User: My target is the YfcL protein from Alteromonadaceae, possibly just one domain of it. The site is a mostly helical surface, and the binder is an antibody Fv, numbered sequentially along each chain.

Target: MMMNFEQYCAAIEAAFDATVEQGSDDELFMAGYLHGHFSLVVARCELDASLTITALQSAMQESLQQAFEKGELDGDDQQQVQRFWLGLQPA

Starting heavy and light chains: VH: QVQLQESGPGLVKPSETLSLTCTVSGGSIRGFSWSWVRQPPGKGLEWIGYIRFFRTTYYNPSLKSRLTISVDMSKSQFSLTLSSATAADTAVYYCARDDVYYRPIALAYWGQGTLVTVSS VL: DIVMTQSPLSLPVTPGEPASISCRSSQSLEADNGLNALAWYLQKPGQSPQLLIYLGFKRASGVPDRFSGSGSGTDFTLKISRVEAEDVGVYYCMQSLELPHTFGQGTRLEIK

Folding the sequences together gives this model.
């Protein structure tokens, strides 16, 4: 069965919660950073009525790319954050 | 289920340092943004500052020169110090958790507040 | 500093009737992502503030659906479709677009 938007977001939130409980300091930093982006992206999708997994994934990449271009994170942190984001999403 | 509780002296002498601690229970202090807000008696709310994931601080520019916000992860606490206190610093002080880390701020959980009086 | 102006400052309401509170900012609150950096809080008598609405429109967890937020740019509105006795208190809007983050002066909602 395919997940809908709400189920997909709920799975990602559960993965954030698991990281808060069990993660290393580096993982907690990445989770905190990503959760901020994720929360705003979800709100944007809701406002635009674009409640699809594809819309979520595209908006998340755009949000991270814009932040990276502003120099918020160094290159090592950027790579770690990207890898961590991929791991938070359901298979 | 997350609970925040302010603690510290209720009376501070002028020119001394105002110090408050917020203890977080029923949840993790990790991965969130933690704010201080104050309310002078009978008046409105004033944002003081926040600390994001115990690393980055953002301060109200009017207080920045006197203000420090810090986190003690081992005690599940974050703290406020405001040096050179004056009567204008008399207020109820609230700690709060911001669930939207990046921007904009949304303070979803608040402590009960503690009155600090700056007086001789 | 961004100035937040609320109206009315005092709002007496009969239970069961609607209420509307306005918040105007001295400059646009639209952030880079197109979302508005505007939140609404209720401070009930003797209590800490509680979050009602954030991003101008989104209800916080546990907030009844009789509360709704709307507006964009510089003009924002909080609506209560049917006021209940538990809604009494002071309502504050807050901007978080830039430092210092600032609150409106508050609107006191009272049962008449």
């Amino acid at each position: 069965m395919m997940m809908n938007f709400e189920q997909y977001c709920a799975a990602i939130e559960a993965a954030f919660d698991a990281t808060v409980e069990q993660g290393s300091d580096d993982e907690l930093f990445m989770a905190g950073y990503l959760h901020g982006h994720f929360s705003l992206v979800v709100a944007r999708c809701e406002l635009d009525a674009s409640l699809t997994i594809t819309a979520l994934q595209s908006a998340m990449q755009e949000s991270l790319q814009q932040a990276f271009e502003k120099g918020e994170l160094d290159g090592d942190d950027q790579q770690q954050v990207q890898r961590f984001w991929l791991g938070l999403q359901p298979a | 289920q997350v609970q925040l509780q302010e603690s510290g002296p209720g009376l501070v002498k002028p020119s001394e340092t105002l110090s408050l601690t917020c203890t977080v229970s029923g949840g993790s202090i990790r991965g969130f943004s933690w704010s201080w807000v104050r309310q002078p008696p009978g008046k409105g709310l004033e944002w003081i500052g926040y600390i994001r994931f115990f690393r980055t601080t953002y301060y109200n520019p009017s207080l920045k020169s006197r203000l420090t916000i810090s986190v003690d992860m081992s005690k599940s606490q974050f703290s406020l110090t405001l040096s050179s206190a004056t009567a204008a610093d008399t207020a109820v002080y609230y700690c709060a958790r911001d669930d939207v880390y990046y921007r904009p701020i949304a303070l979803a959980y608040w402590g009960q507040g503690t009155l600090v009086t700056v007086s001789s | 500093d961004i100035v937040m102006t609320q109206s009315p400052l005092s709002l007496p309401v009969t239970p069961g009737e609607p209420a509307s509170i306005s918040c105007r900012s001295s400059q646009s609150l639209e952030a880079d992502n197109g979302l508005n950096a505007l939140a609404w809080y209720l401070q009930k008598p003797g209590q800490s503030p509680q979050l009602l609405i954030y991003l101008g429109f989104k209800r916080a967890s546990g907030v009844p659906d009789r509360f709704s937020g709307s507006g964009s740019g510089t003009d924002f509105t909080l609506k209560i479709s049917r006021v209940e006795a538990e809604d009494v208190g002071v309502y504050y809007c807050m901007q978080s677009l830039e430092l210092p983050h600032t609150f409106g002066q508050g609107t006191r909602l009272e049962i008449k």

How do they meet?

Advisor: All structures and binding outcomes here are computed, not measured. Heavy R30 forms a salt bridge with target D25, heavy F53 rests on target L28 and F29, and the third heavy loop covers target G32, G36 and L40. Light L35, L55 and F57 share a largely nonpolar patch around target L40, A43 and L47. Light D32 and K58 pair with target K70 and E46, respectively.

User: With that as the baseline, is binding impaired by light L to I at position 55?

Advisor: Yes, predicted binding is impaired, so the baseline stays. Light L55 lies against target L40, whereas the isoleucine variant cannot be placed reliably. Branching next to the backbone may suit this spot poorly.

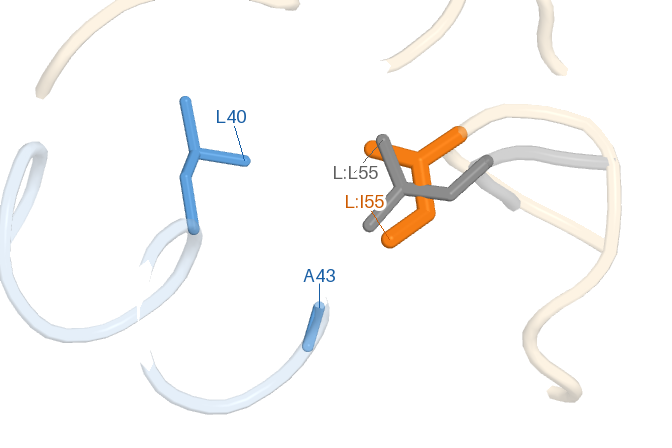
Light L to I at position 55, with the old side chain gray, the new one orange, and target L40 and A43 blue. The close-ups each come from a single predicted structure, whose polar contacts are dashed; the text follows the consensus of the predictions, so the two can differ.

User: Is light D to Y at position 32 a gain-of-affinity mutation?

Advisor: No, predicted affinity is about the same, and the aspartate stays. Tyrosine gives up the salt bridge to target K70 and finds no lasting partner, which suggests that this charge pair contributes little.

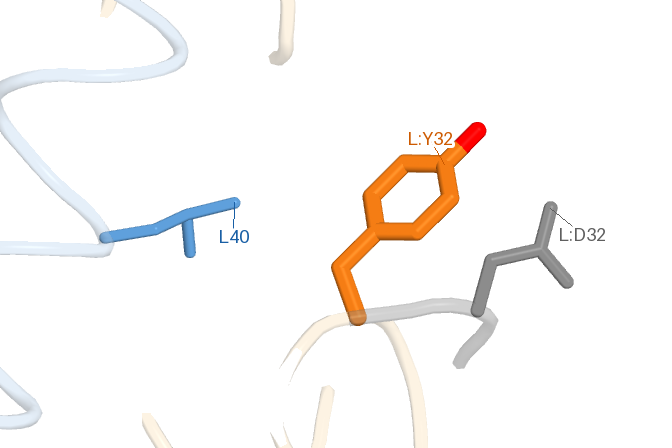
Light D to Y at position 32 near target L40, with the old binder overlaid on the new pose.

User: Does heavy R to G at position 30 reduce binding?

Advisor: No, modelled binding holds, and the baseline is unchanged. Glycine loses the salt bridge to target D25 and a hydrogen bond to the backbone of target G23, and only grazes target V20 and L28. New contacts may compensate: heavy R103 pairs with target E72, and heavy I105 meets target L40.

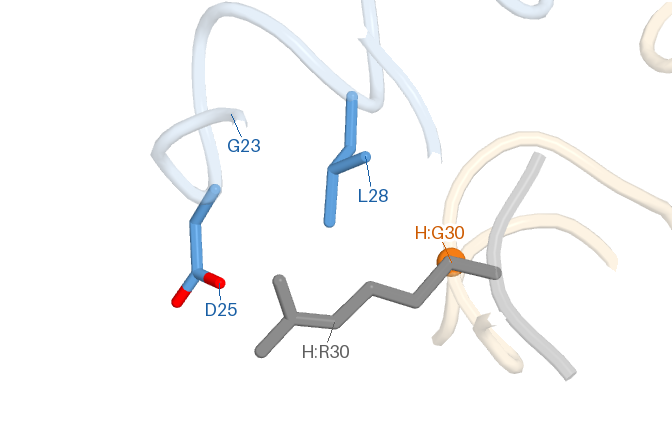
Heavy R to G at position 30, beside target G23, D25 and L28.

User: Is the variant with light L to Y at position 35 a stronger binder?

Advisor: No, it is predicted to be weaker and is dropped. Leucine nestles against target L40, A43 and R44, while tyrosine yields no dependable arrangement. Its ring may be too bulky for that space.

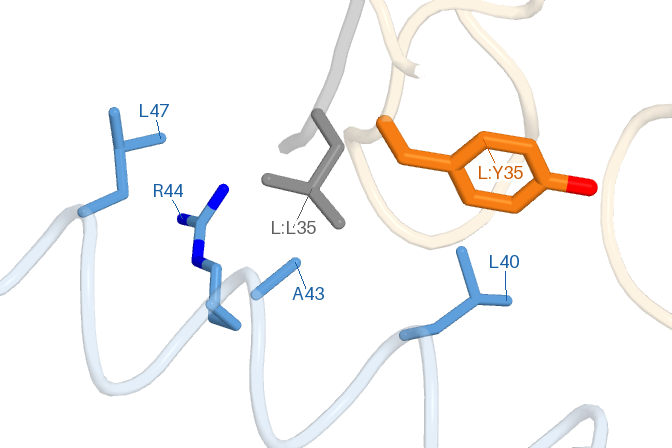
Light L to Y at position 35, beside target L40, A43, R44 and L47.

User: Rank light N to W at position 33 against the baseline: which binds more strongly?

Advisor: The variant is predicted to be stronger and becomes the baseline. Asparagine offers only a hydrogen bond from its backbone to target R44. Tryptophan keeps that, spreads across target V41, R44, A59, E62 and S63, and hydrogen-bonds to that serine. The broad ring probably helps by covering surface that asparagine leaves unused.

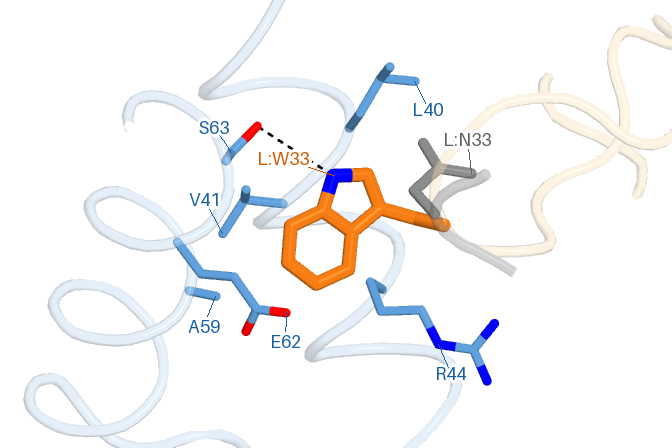
Light N to W at position 33, among target V41, R44, A59, E62 and S63.

User: Is binding impaired by heavy Y to N at position 102?

Advisor: Not at all; predicted binding is enhanced, and the mutation is carried forward. Tyrosine leans on target G36, whereas asparagine hydrogen-bonds to the backbone of target Y33. Heavy Y101 also gains a backbone-to-backbone hydrogen bond with target G36, so the loop may sit better against the helix.

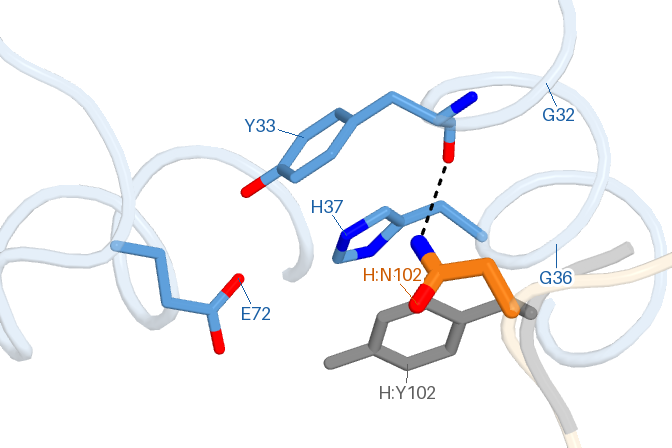
Heavy Y to N at position 102, with target G32, Y33, G36, H37 and E72.

User: Do heavy R to Y at position 30 and light W to F at position 33 together raise affinity?

Advisor: No, computed affinity falls sharply, and neither is kept. The variant has no trustworthy pose to explain why. Tyrosine cannot form the salt bridge to target D25, and phenylalanine's smaller ring cannot donate a hydrogen bond to target S63, but this step does not separate their effects.

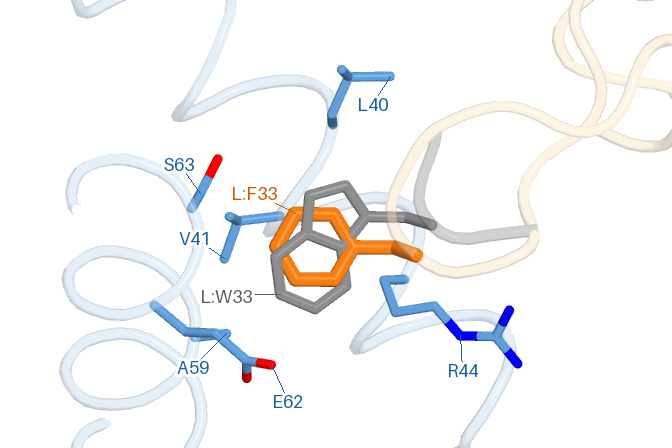
Light W to F at position 33, among target V41, R44, A59, E62 and S63.

User: Does combining heavy N to F at position 102 with light L to I at position 35 reduce binding?

Advisor: No, it increases predicted binding, and both join the baseline. Heavy F102 trades the hydrogen bond to target Y33 for contact with target G32. Light I35 touches target L40, A43 and R44, where leucine in the outgoing baseline reaches only the first two.

Elsewhere, heavy F53 gains contact with target L28, light L55 leaves target L40, and heavy Y101 and R103 lose hydrogen bonds to target G36 and S39, respectively. Better nonpolar fit may outweigh those losses, though this step alone credits neither mutation.

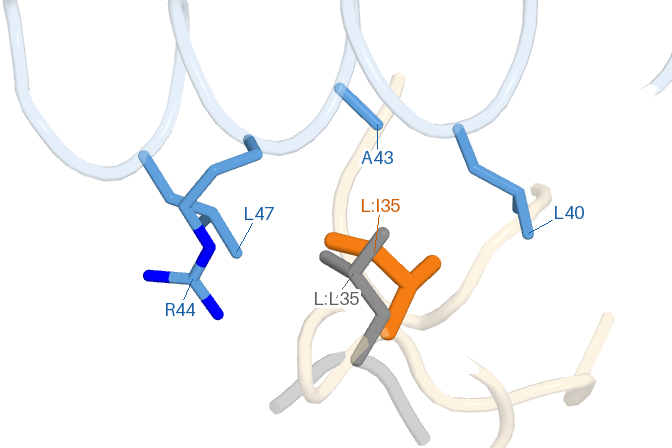
Light L to I at position 35, beside target L40, A43, R44 and L47.

User: Does reverting light I to L at position 35 make a stronger binder?

Advisor: No, it is predicted to be far weaker, so isoleucine stays. Leucine keeps target L40 and A43 but loses R44, while light L55 regains target L40. With heavy F102 held constant, this shows that the isoleucine matters here, probably through shape, since the two side chains are the same size.

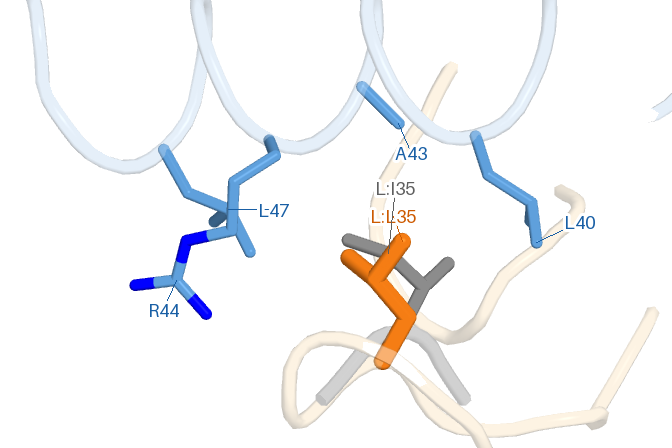
Light I to L at position 35, beside target L40, A43, R44 and L47.

User: Rank heavy Y to P at position 101 against the baseline: which binds more strongly?

Advisor: The variant appears stronger in the predictions and becomes the baseline. Tyrosine contacts target F16, V20 and H35 and hydrogen-bonds to target D17, while proline simply sits on target G32. Those contacts do not explain the gain. Proline may stiffen the loop in a useful shape.

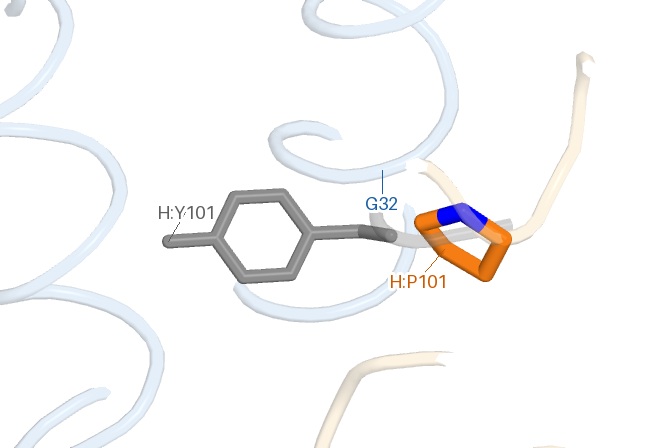
Heavy Y to P at position 101 near target G32, with the old binder overlaid on the new pose.

User: Is binding impaired by heavy R to V at position 30 with light F to V at position 57?

Advisor: Yes, predicted binding is severely impaired, and both are discarded. Heavy R30 ties into target D25, L28 and the backbone of V20 and G23, while light F57 covers target A43, E46 and L47. The variant cannot be positioned with confidence. Valine's short reach could hurt at either position, and blame cannot be divided.

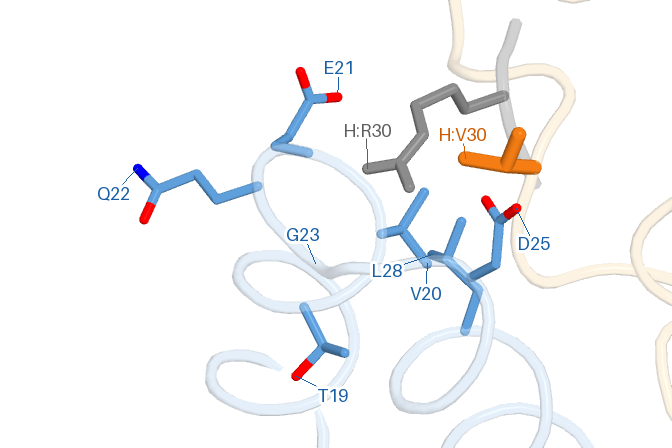
Heavy R to V at position 30, with target V20, G23, D25 and L28.

User: Is light I to S at position 35 a gain-of-affinity mutation?

Advisor: No, it greatly reduces expected affinity, and the baseline stands. Serine only brushes target L40, leaving target A43 and R44 behind, and light F57 loses target E46. Heavy F53 gains target G32 and light D32 pairs with target K70, apparently without making up the loss. Serine is probably too small and polar for this patch.

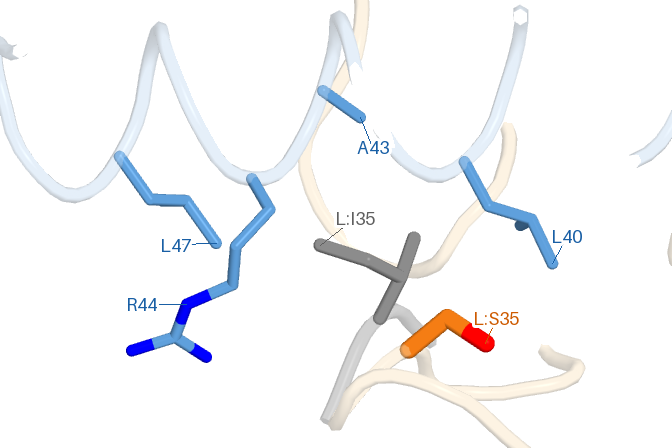
Light I to S at position 35, beside target L40, A43, R44 and L47.

User: Do heavy F to Y at position 102 and heavy R to P at position 103 reduce binding?

Advisor: Yes, modelled binding drops steeply, so neither is adopted. Tyrosine retains target G32 and Y33 but loses F29, and proline gives up arginine's hold on target G36 and L40. Heavy F53 picks up target G32, and the light G34 backbone hydrogen-bonds to target R44. The lost packing probably matters more, but either mutation could be responsible.

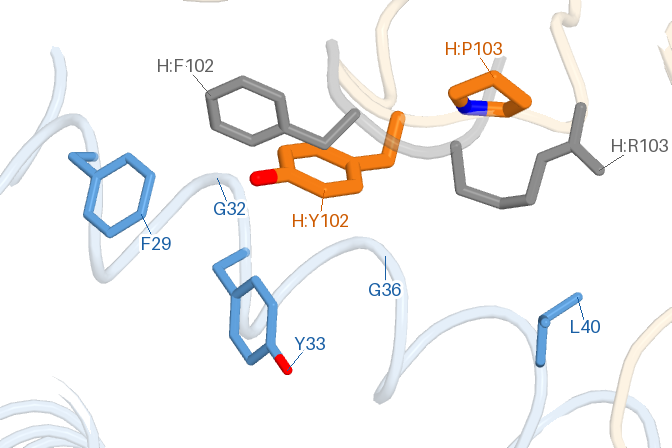
Heavy F to Y at position 102 and R to P at position 103, with target F29, G32, Y33, G36 and L40.

User: Is the variant with light L to F at position 55 and light F to W at position 57 a stronger binder?

Advisor: No, it is computed to be much weaker and is set aside. Light F55 reaches target S39 and A43 as well as L40, while light W57 keeps target A43 and L47 but loses E46. The binder shifts, parting heavy F32 from target V20, heavy V100 from target H35, and light I35 from target A43. The combined bulk may push it out of place.

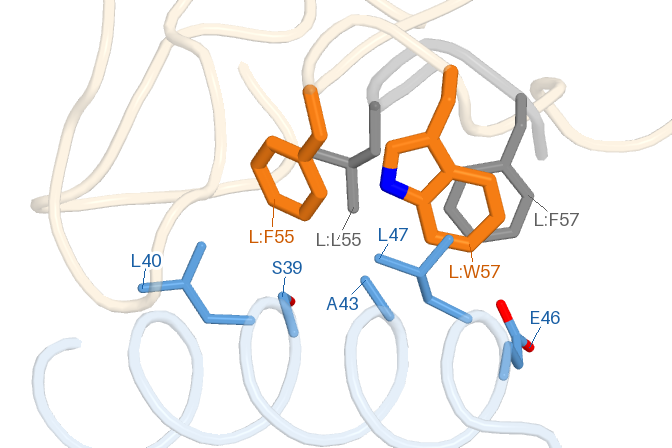
Light L to F at position 55 and F to W at position 57, with target S39, L40, A43, E46 and L47.

User: Rank heavy D to T at position 99 against the baseline: which binds more strongly?

Advisor: The baseline, by a wide predicted margin, so it stays. Aspartate only skims target H35, threonine makes no consistent contact, and light K58 gains packing against target E46. The contacts leave the loss unexplained, though aspartate might support the loop's shape.

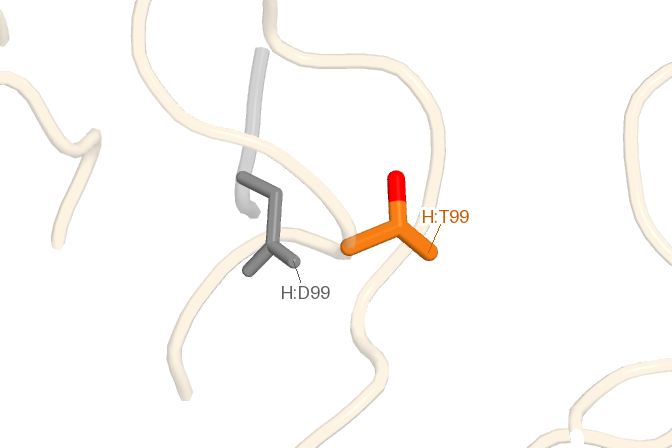
Heavy D to T at position 99, with the old binder overlaid on the new pose and no target residue close enough to draw.

User: Which design is best overall?

Advisor: The one carrying light W33 and I35 with heavy P101 and F102. It is predicted to bind far better than the start, with a confidently modelled interface.

Its sequence: VH: QVQLQESGPGLVKPSETLSLTCTVSGGSIRGFSWSWVRQPPGKGLEWIGYIRFFRTTYYNPSLKSRLTISVDMSKSQFSLTLSSATAADTAVYYCARDDVPFRPIALAYWGQGTLVTVSS VL: DIVMTQSPLSLPVTPGEPASISCRSSQSLEADWGINALAWYLQKPGQSPQLLIYLGFKRASGVPDRFSGSGSGTDFTLKISRVEAEDVGVYYCMQSLELPHTFGQGTRLEIK

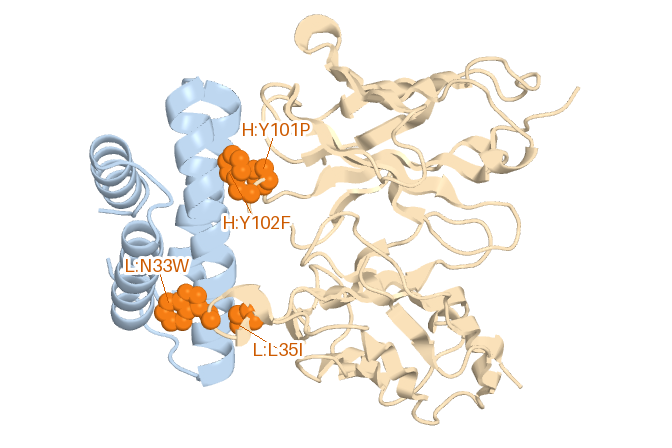
The final complex, with the target pale blue, the binder pale orange, and side chains that differ from the start as orange spheres.

User: What does this target want from a binder?

Advisor: The predictions favor closely fitted, mostly nonpolar side chains. On the light chain, that means tryptophan at 33, spanning target V41, R44 and S63, and isoleucine at 35 against target L40, A43 and R44, with light L55 and F57 alongside.

On the heavy chain, they favor proline at 101 over target G32, where the lack of a side chain allows close approach. Heavy F102 and R103 cover the same helix, though neither has a separately demonstrated benefit. Heavy F53 rests on target L28 and F29, and heavy R30 pairs with target D25, although glycine is tolerated there in the starting design.

The predictions argue against serine or tyrosine at light 35, leucine there alongside heavy F102, isoleucine at light 55, and enlarging light 55 and 57 together. They also favor keeping aspartate at heavy 99, despite how little of the target it touches.